# Nanobody variants against a RimI-like acetylase

The target is a ribosomal protein S18 acetylase RimI-like enzyme from Herbiconiux. The modelled site spans helices, strands and their neighbouring loops.

Target sequence: MPEIALRPFDPARAGDRAAVLEICVRTGDAGRDASGLHPDLRVLTDRWATPYLDLEPALAVLATVGDEVVGYVLGTADTVRFAERFAAHPSSLTPLERRKHAGRLLIVEAADLPAHLHIDLLPAAQGRGAGRALIEAFVAALPAGTAGVHLGVDAANTGAQAFYPRVGFRELRRDADGVLFGRMLG

Starting nanobody (VHH): QVQLQESGGGLVQPGSSLRLSCAASGFTFGKYDMHWVRQAPGKGPEWVSSIGGLHNFTNYATSVKGRFSISRDNPSKTLYLQMNSLRPEDSAVYYCARPKSSFPFPGSDGLGYRGQGTQVTVSS

The two are predicted to dock like this:
Amino acid sequence: MPEIALRPFDPARAGDRAAVLEICVRTGDAGRDASGLHPDLRVLTDRWATPYLDLEPALAVLATVGDEVVGYVLGTADTVRFAERFAAHPSSLTPLERRKHAGRLLIVEAADLPAHLHIDLLPAAQGRGAGRALIEAFVAALPAGTAGVHLGVDAANTGAQAFYPRVGFRELRRDADGVLFGRMLG
Amino acid sequence: QVQLQESGGGLVQPGSSLRLSCAASGFTFGKYDMHWVRQAPGKGPEWVSSIGGLHNFTNYATSVKGRFSISRDNPSKTLYLQMNSLRPEDSAVYYCARPKSSFPFPGSDGLGYRGQGTQVTVSS
Repeated sequence: MPEIALRPFDPARAGDRAAVLEICVRTGDAGRDASGLHPDLRVLTDRWATPYLDLEPALAVLATVGDEVVGYVLGTADTVRFAERFAAHPSSLTPLERRKHAGRLLIVEAADLPAHLHIDLLPAAQGRGAGRALIEAFVAALPAGTAGVHLGVDAANTGAQAFYPRVGFRELRRDADGVLFGRMLG
Repeated sequence: QVQLQESGGGLVQPGSSLRLSCAASGFTFGKYDMHWVRQAPGKGPEWVSSIGGLHNFTNYATSVKGRFSISRDNPSKTLYLQMNSLRPEDSAVYYCARPKSSFPFPGSDGLGYRGQGTQVTVSS
């Protein structure tokens, strides 16, 4: 079995950004390919990948098999500050769309759990310990004193829902379509 | 249970107008963005227009901007699409759609729920 390795995202490495954006699209519908759901795929990646790579590159970690990127974690240490920067960050989104998405990020739980993350793995990389390794690398990269981290999961992704409690997250709330998890740090 | 019911389609001549409606139930309508999506025979789905939930922001595909107008009435839980200056290339089944979740995760903005659709046919 080829081993999965972790390394930091490198903004200067030509292929790293492209690989993250491709994986974001290929996993953007509850782990399945989202390309048929968006008339412009930048609508997806400019919400869930590109701004983190642009604004928080030091928190982005890649999972690789040889030279091939097979997954990533990205996010921010400060959701409130990130939402402000996102709204001001030019992209394919209009200023209005950016302000709206920034508002969606500001869930009440961000006050106690200021960091948030997004993690995506290609199917062949799943179930091999990469998810745990990526989360711990993200947590290790957070500033000292960061109080906690949250993330949302599609309710249809039962594997992810089983996974997060094993790595120290607990369920904070749920609606019909999603589950919000949190982990206190420190 | 989320339910969306489209109506108002029909057979019209080029240059005509139609107003589509979408009756929503089973969720807090005002909290969700809503979308119109259309699908012509033999083609994939095409996003047409969006309107915000808590903020009534609107956005349109380039092909319909200036001709179509999206609106909503939150008290009646109804979404609308006013279609003016209809062209044959607007012929499609039109669906209203709601994203999956009211809190953020990748895919939560996707079009998770849609109705059965209403047929619009524009022919000379």

Every effect here comes from comparing how a structure prediction model rates two interfaces, so structures and outcomes alike are computed, not measured. Each variant makes one swap in the parent sequence, the best binder so far. Residues are numbered sequentially along each chain, not by an antibody scheme.

## The middle of CDR3

What does P106→S do in the binder's CDR3?

Result: Predicted affinity is lower, so proline stays. The model cannot reliably place either sequence on the target, leaving no contacts to explain the difference.

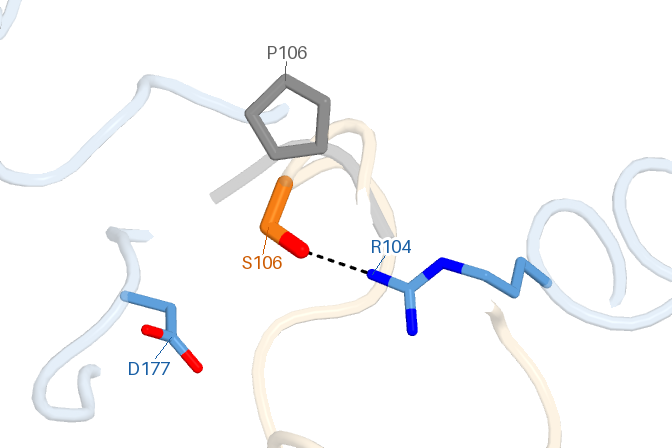
P106→S with the old binder laid onto the new pose, showing the old side chain in gray, the new in orange, and target R104 and D177 in blue. These views use one predicted model apiece and draw its polar contacts as dashes; the discussion ignores those that don't recur across predictions.

How does F103→V fare in the same loop?

Result: This variant is predicted to bind more tightly and becomes the parent sequence. The binder now takes a defined position, with its V103 against target G152, G178, V179 and L180. Compact valine may fit this strand surface more easily than a phenyl ring.

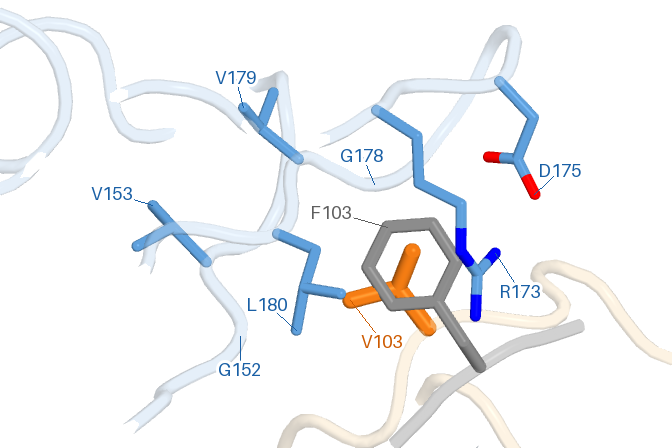
F103→V with target G152, G178, V179 and L180.

## CDR1

What follows from K31→L?

Result: The swap is expected to enhance affinity greatly and is carried forward. Lysine has no stable partner, whereas leucine rests against target R173. Removing a positive charge near an arginine plausibly relieves repulsion.

Elsewhere, binder D33 gains a salt bridge to target R104, binder F57 meets target L106, and binder N59 trades packing with target L96 for a hydrogen bond to the target's R99 backbone. Binder K100 loses its salt bridge to target D154, and binder Y113 its hydrogen bond to target D177.

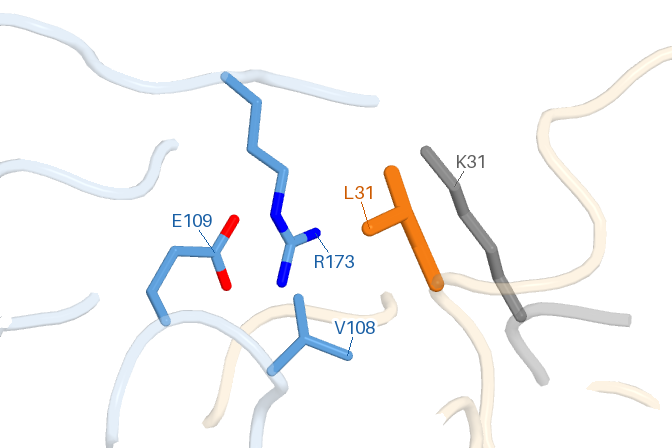
K31→L with target V108, E109 and R173.

## CDR3 and CDR2 along the helices

How does the parent sequence respond to P106→K?

Result: Predicted affinity falls sharply, and the swap is dropped. Proline lies against target L44 and W48. Lysine keeps those neighbours, touches target C24 and G28, and adds hydrogen bonds to the target's T27 and C24 backbone and a salt bridge to its D120. Binder F105 and D109 gain contacts too, but binder F57, N59 and P99 lose links to target L106, R99 and R104, respectively. Since serine also does worse here, proline's rigid ring may hold the loop in a useful shape.

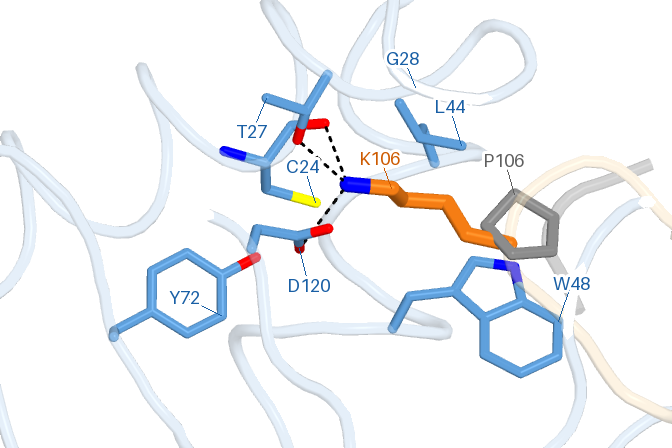
P106→K with target C24, T27, L44, W48 and D120.

What is the effect of H55→G in CDR2?

Result: Predicted affinity is about the same, and the parent sequence stands. Histidine touches target L106, while glycine has no lasting contact. Binder N59 loses its bond to the target's R99 backbone, and binder P106 reaches target G28. The histidine contact appears dispensable.

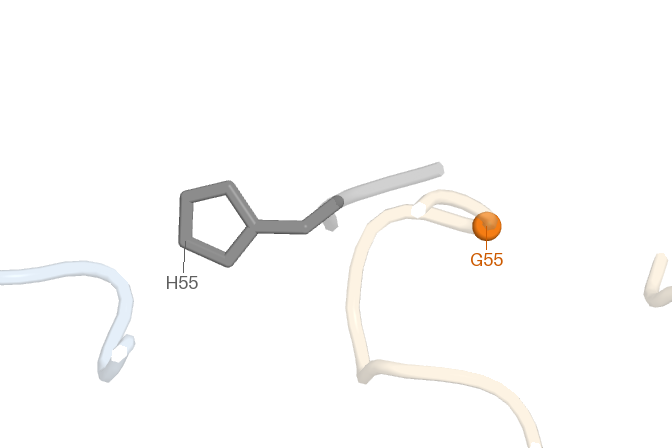
H55→G with the old binder laid onto the new pose and no target residue close enough to draw.

What happens with S108→E in CDR3?

Result: By the model, the variant is about as likely to bind, so serine is retained. Serine hydrogen-bonds to target R104 through both backbone and side chain. Glutamate instead forms a salt bridge with that arginine and leans on target W48, while binder F105 picks up target G152. One polar link seems to substitute for another.

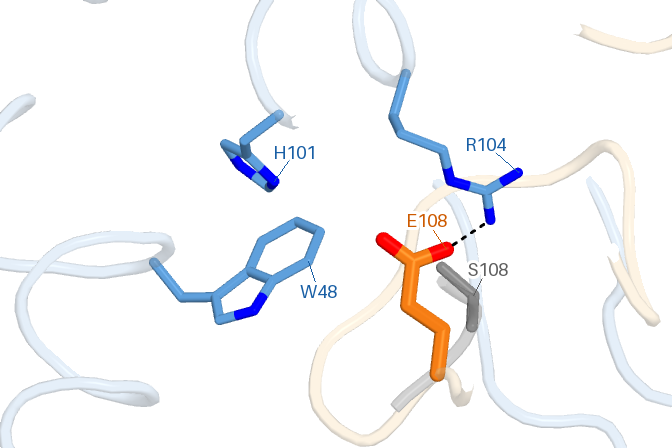
S108→E with target W48, H101 and R104.

## CDR2

How does G53→V compare with the parent sequence?

Result: Predicted affinity is higher, and valine is kept. Glycine makes no consistent contact, but valine nestles against target I107 and V108, although binder L54 gives up its own contact with the latter. Covering these nonpolar side chains with a branched hydrocarbon probably accounts for the gain.

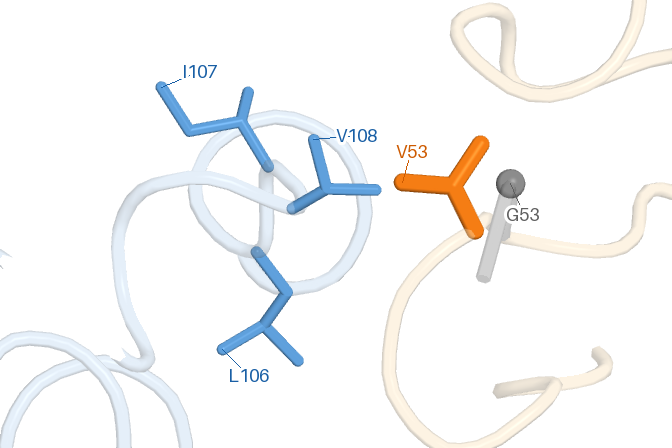
G53→V with target L106, I107 and V108.

What does L54→P do next door?

Result: The variant is predicted to bind more weakly and is set aside. Leucine sits against target L106, whereas proline meets target V108. Binder V53 loses target I107 and V108, and binder F57 loses target R99, though binder N59 gains target L96. Proline may bend the loop enough to disturb its neighbour's hydrophobic packing.

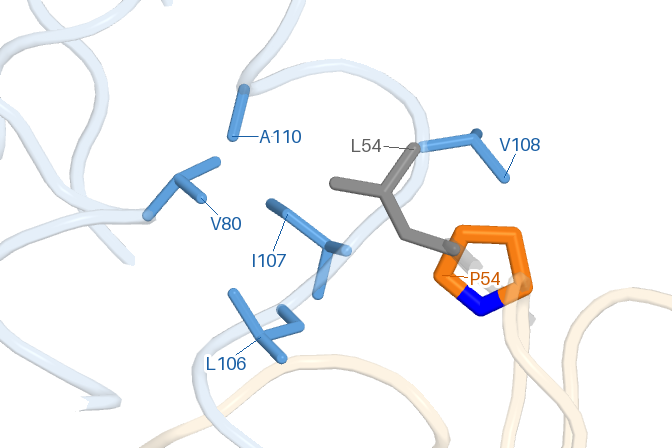
L54→P with target L106, I107 and V108.

What comes of N56→G?

Result: Expected affinity is essentially unchanged, and asparagine remains. Neither residue engages the target steadily, which fits a position contributing little to the interface.

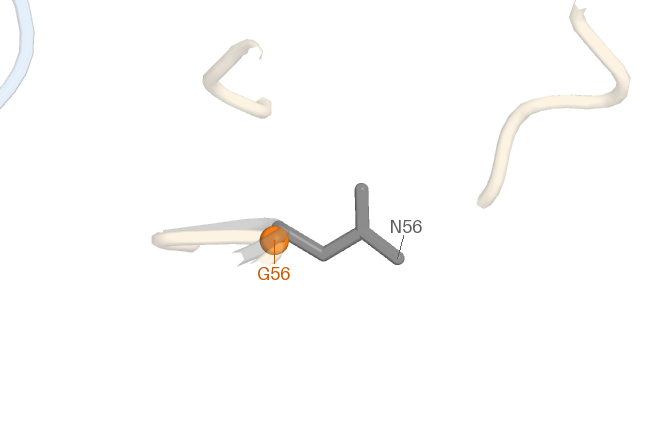
N56→G, with no target residue near enough to show.

## CDR3 between the strands and helices

How does S101→R affect the binder?

Result: By the model, it is far less likely to bind, so serine stays. Serine hydrogen-bonds to target D175, touches target D177 and bonds through its backbone to target R104. With arginine, no reliable complex emerges. The nearby aspartates might seem to invite a positive charge, but there may be too little room for such a long side chain.

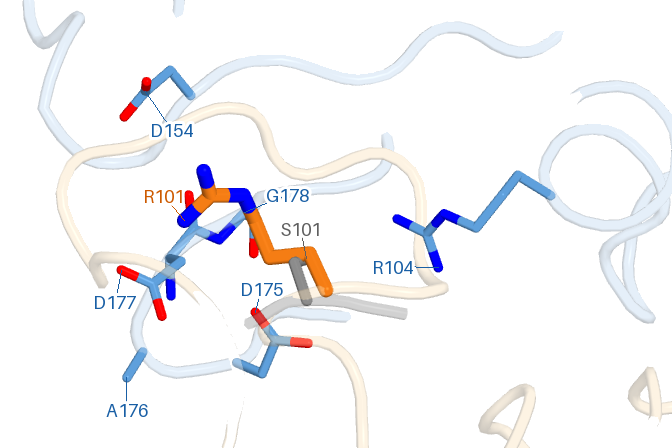
S101→R laid onto the earlier design's pose, with target R104, D175 and D177.

And S101→H at the same position?

Result: This swap is expected to reduce affinity greatly and is also discarded. Histidine preserves the backbone bond to target R104 and the contact with target D177, but lacks serine's hydrogen bond to target D175. The backbone bond from binder T58 to target R99 disappears too. Together, the two variants suggest a need for a small hydrogen-bonding side chain.

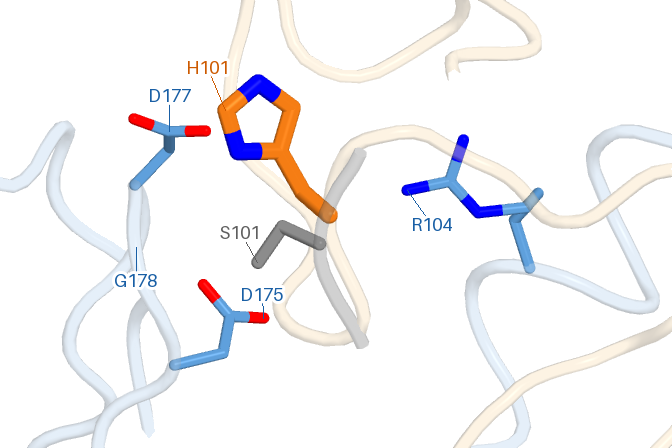
S101→H with target R104, D175, D177 and G178.

What does S108→F change?

Result: Predicted affinity is lower, and the parent sequence is unchanged. Phenylalanine abandons serine's hydrogen bonds to target R104 for a largely nonpolar patch of target A34, L37, H38, L41, V43 and L44. Binder F105, P106 and G107 add contacts, while binder T58 loses its bond to target R99 and binder V103 parts from target G152. Given that glutamate is tolerated, a polar link to target R104 seems more valuable than the extra packing.

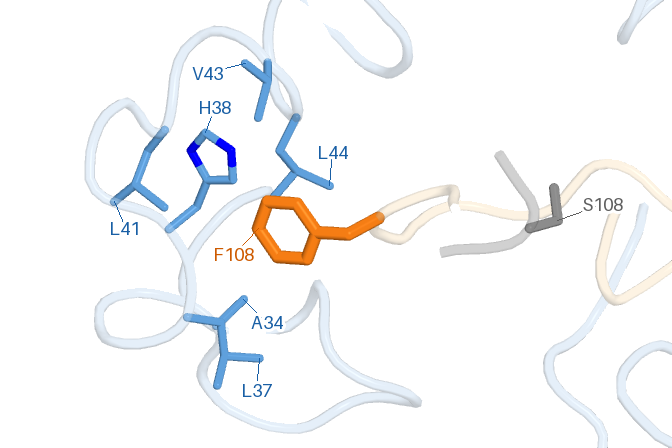
S108→F with the old binder laid onto the new pose, showing target A34, L37, H38, L41, V43 and L44.

How does P104→E fare?

Result: The variant is predicted to bind much more weakly and is not kept. Proline fits against target W48 and I107, while the glutamate variant cannot be placed with confidence. Putting a charge against these hydrophobic residues, or loosening the backbone, could be responsible.

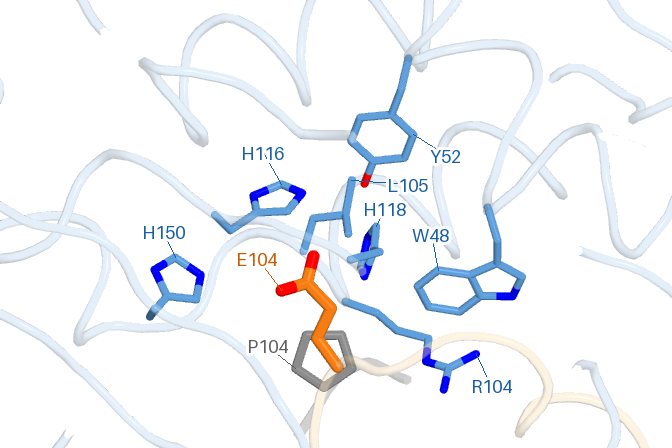
P104→E with target W48, Y52, R104 and L105.

What is the outcome of G110→E, further along CDR3?

Result: The swap is expected to enhance affinity and joins the parent sequence. Neither residue has a persistent target contact, and binder D109 loses a salt bridge to target R47. The contacts do not explain this gain.

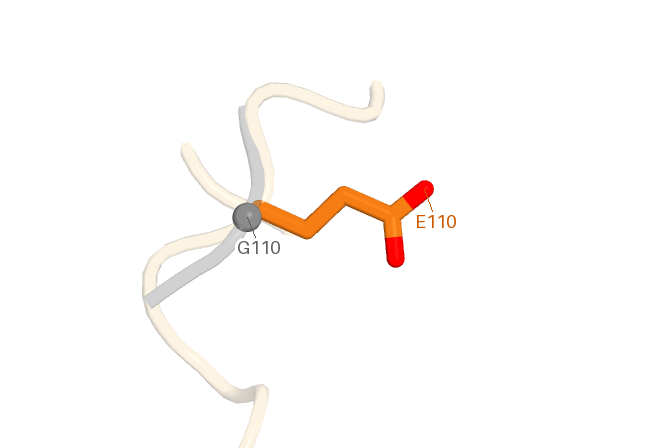
G110→E, with no target residue within drawing distance.

What follows from S102→W?

Result: Predicted affinity stays roughly level, so serine remains. Serine hydrogen-bonds to target R173 and D175. Tryptophan instead spreads over target I107, R173, R174, D175 and L180 and bonds to target E109, while binder S108 loses its backbone bond to target R104. The new contacts may simply offset the lost bonds.

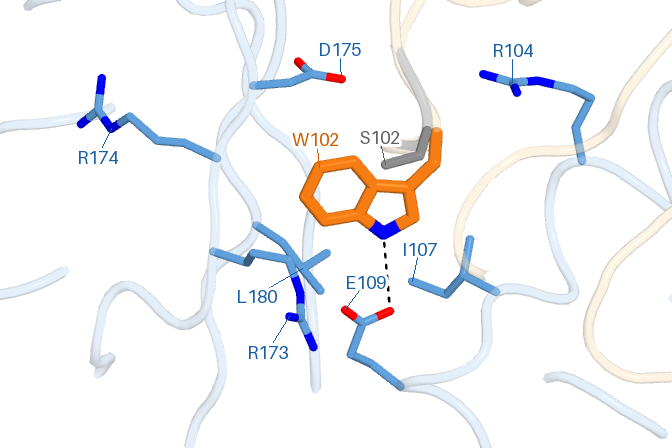
S102→W with target I107, E109, R173, D175 and L180.

How does P104→W compare with the parent sequence?

Result: The model makes binding far less likely, and proline is retained. In place of proline's contacts with target W48 and I107, there is no dependable arrangement of the complex. Both a charged and an aromatic replacement fare badly, pointing to proline's compact size or backbone constraint as the likely requirement.

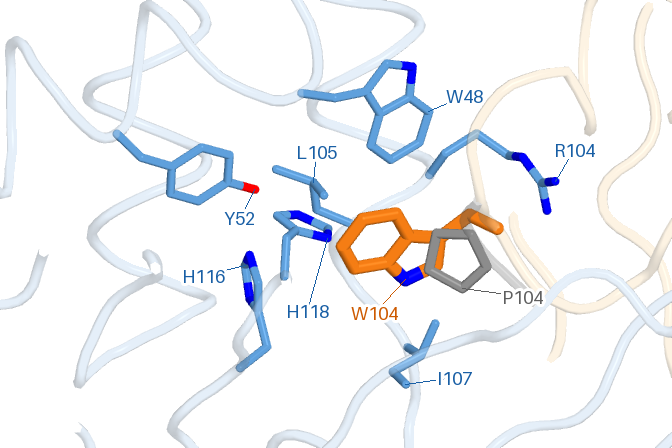
P104→W with target W48, Y52, R104 and I107.

## The whole interface

The best design carries K31→L, G53→V, F103→V and G110→E. Its interface is confidently modelled, and its predicted affinity is far higher than the starting nanobody's.

Final sequence: QVQLQESGGGLVQPGSSLRLSCAASGFTFGLYDMHWVRQAPGKGPEWVSSIGVLHNFTNYATSVKGRFSISRDNPSKTLYLQMNSLRPEDSAVYYCARPKSSVPFPGSDELGYRGQGTQVTVSS

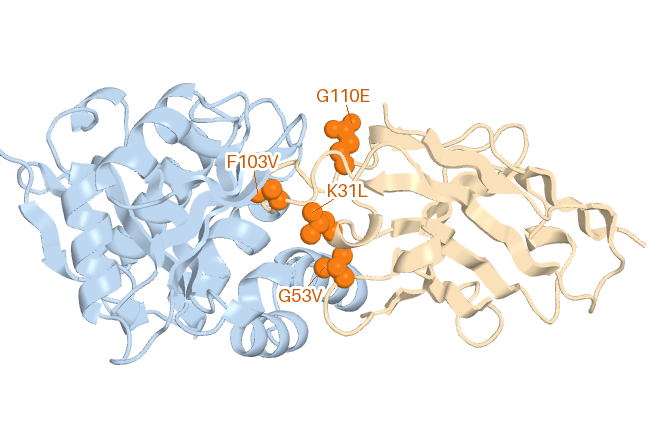
The final complex, with the target pale blue, the binder pale orange and side chains that differ from the start as orange spheres.

The predictions favor a CDR3 with a compact, constrained centre: valine at 103 against the target's strands, proline at 104 against target W48 and I107, and proline at 106 against target L44 and W48. In the other loops, they favor aliphatic side chains, with binder L31 against target V108 and R173, and binder V53 and L54 covering target L106 to V108.

Polar contacts centre on target R104 and D175. Binder S101 links the two, binder D33 and S108 engage the arginine, and binder Y32 and S102 bond to the aspartate. The model prefers serine at binder position 101 and serine or glutamate at 108. It also favors glutamate at 110, for unclear reasons, and tolerates the swaps tried at 55, 56 and 102.

By these predictions, a binder should avoid lysine at 31, bulky side chains at 101 and 103, phenylalanine at 108, proline at 54, and the loss of proline at 104 or 106, even when the replacement adds contacts.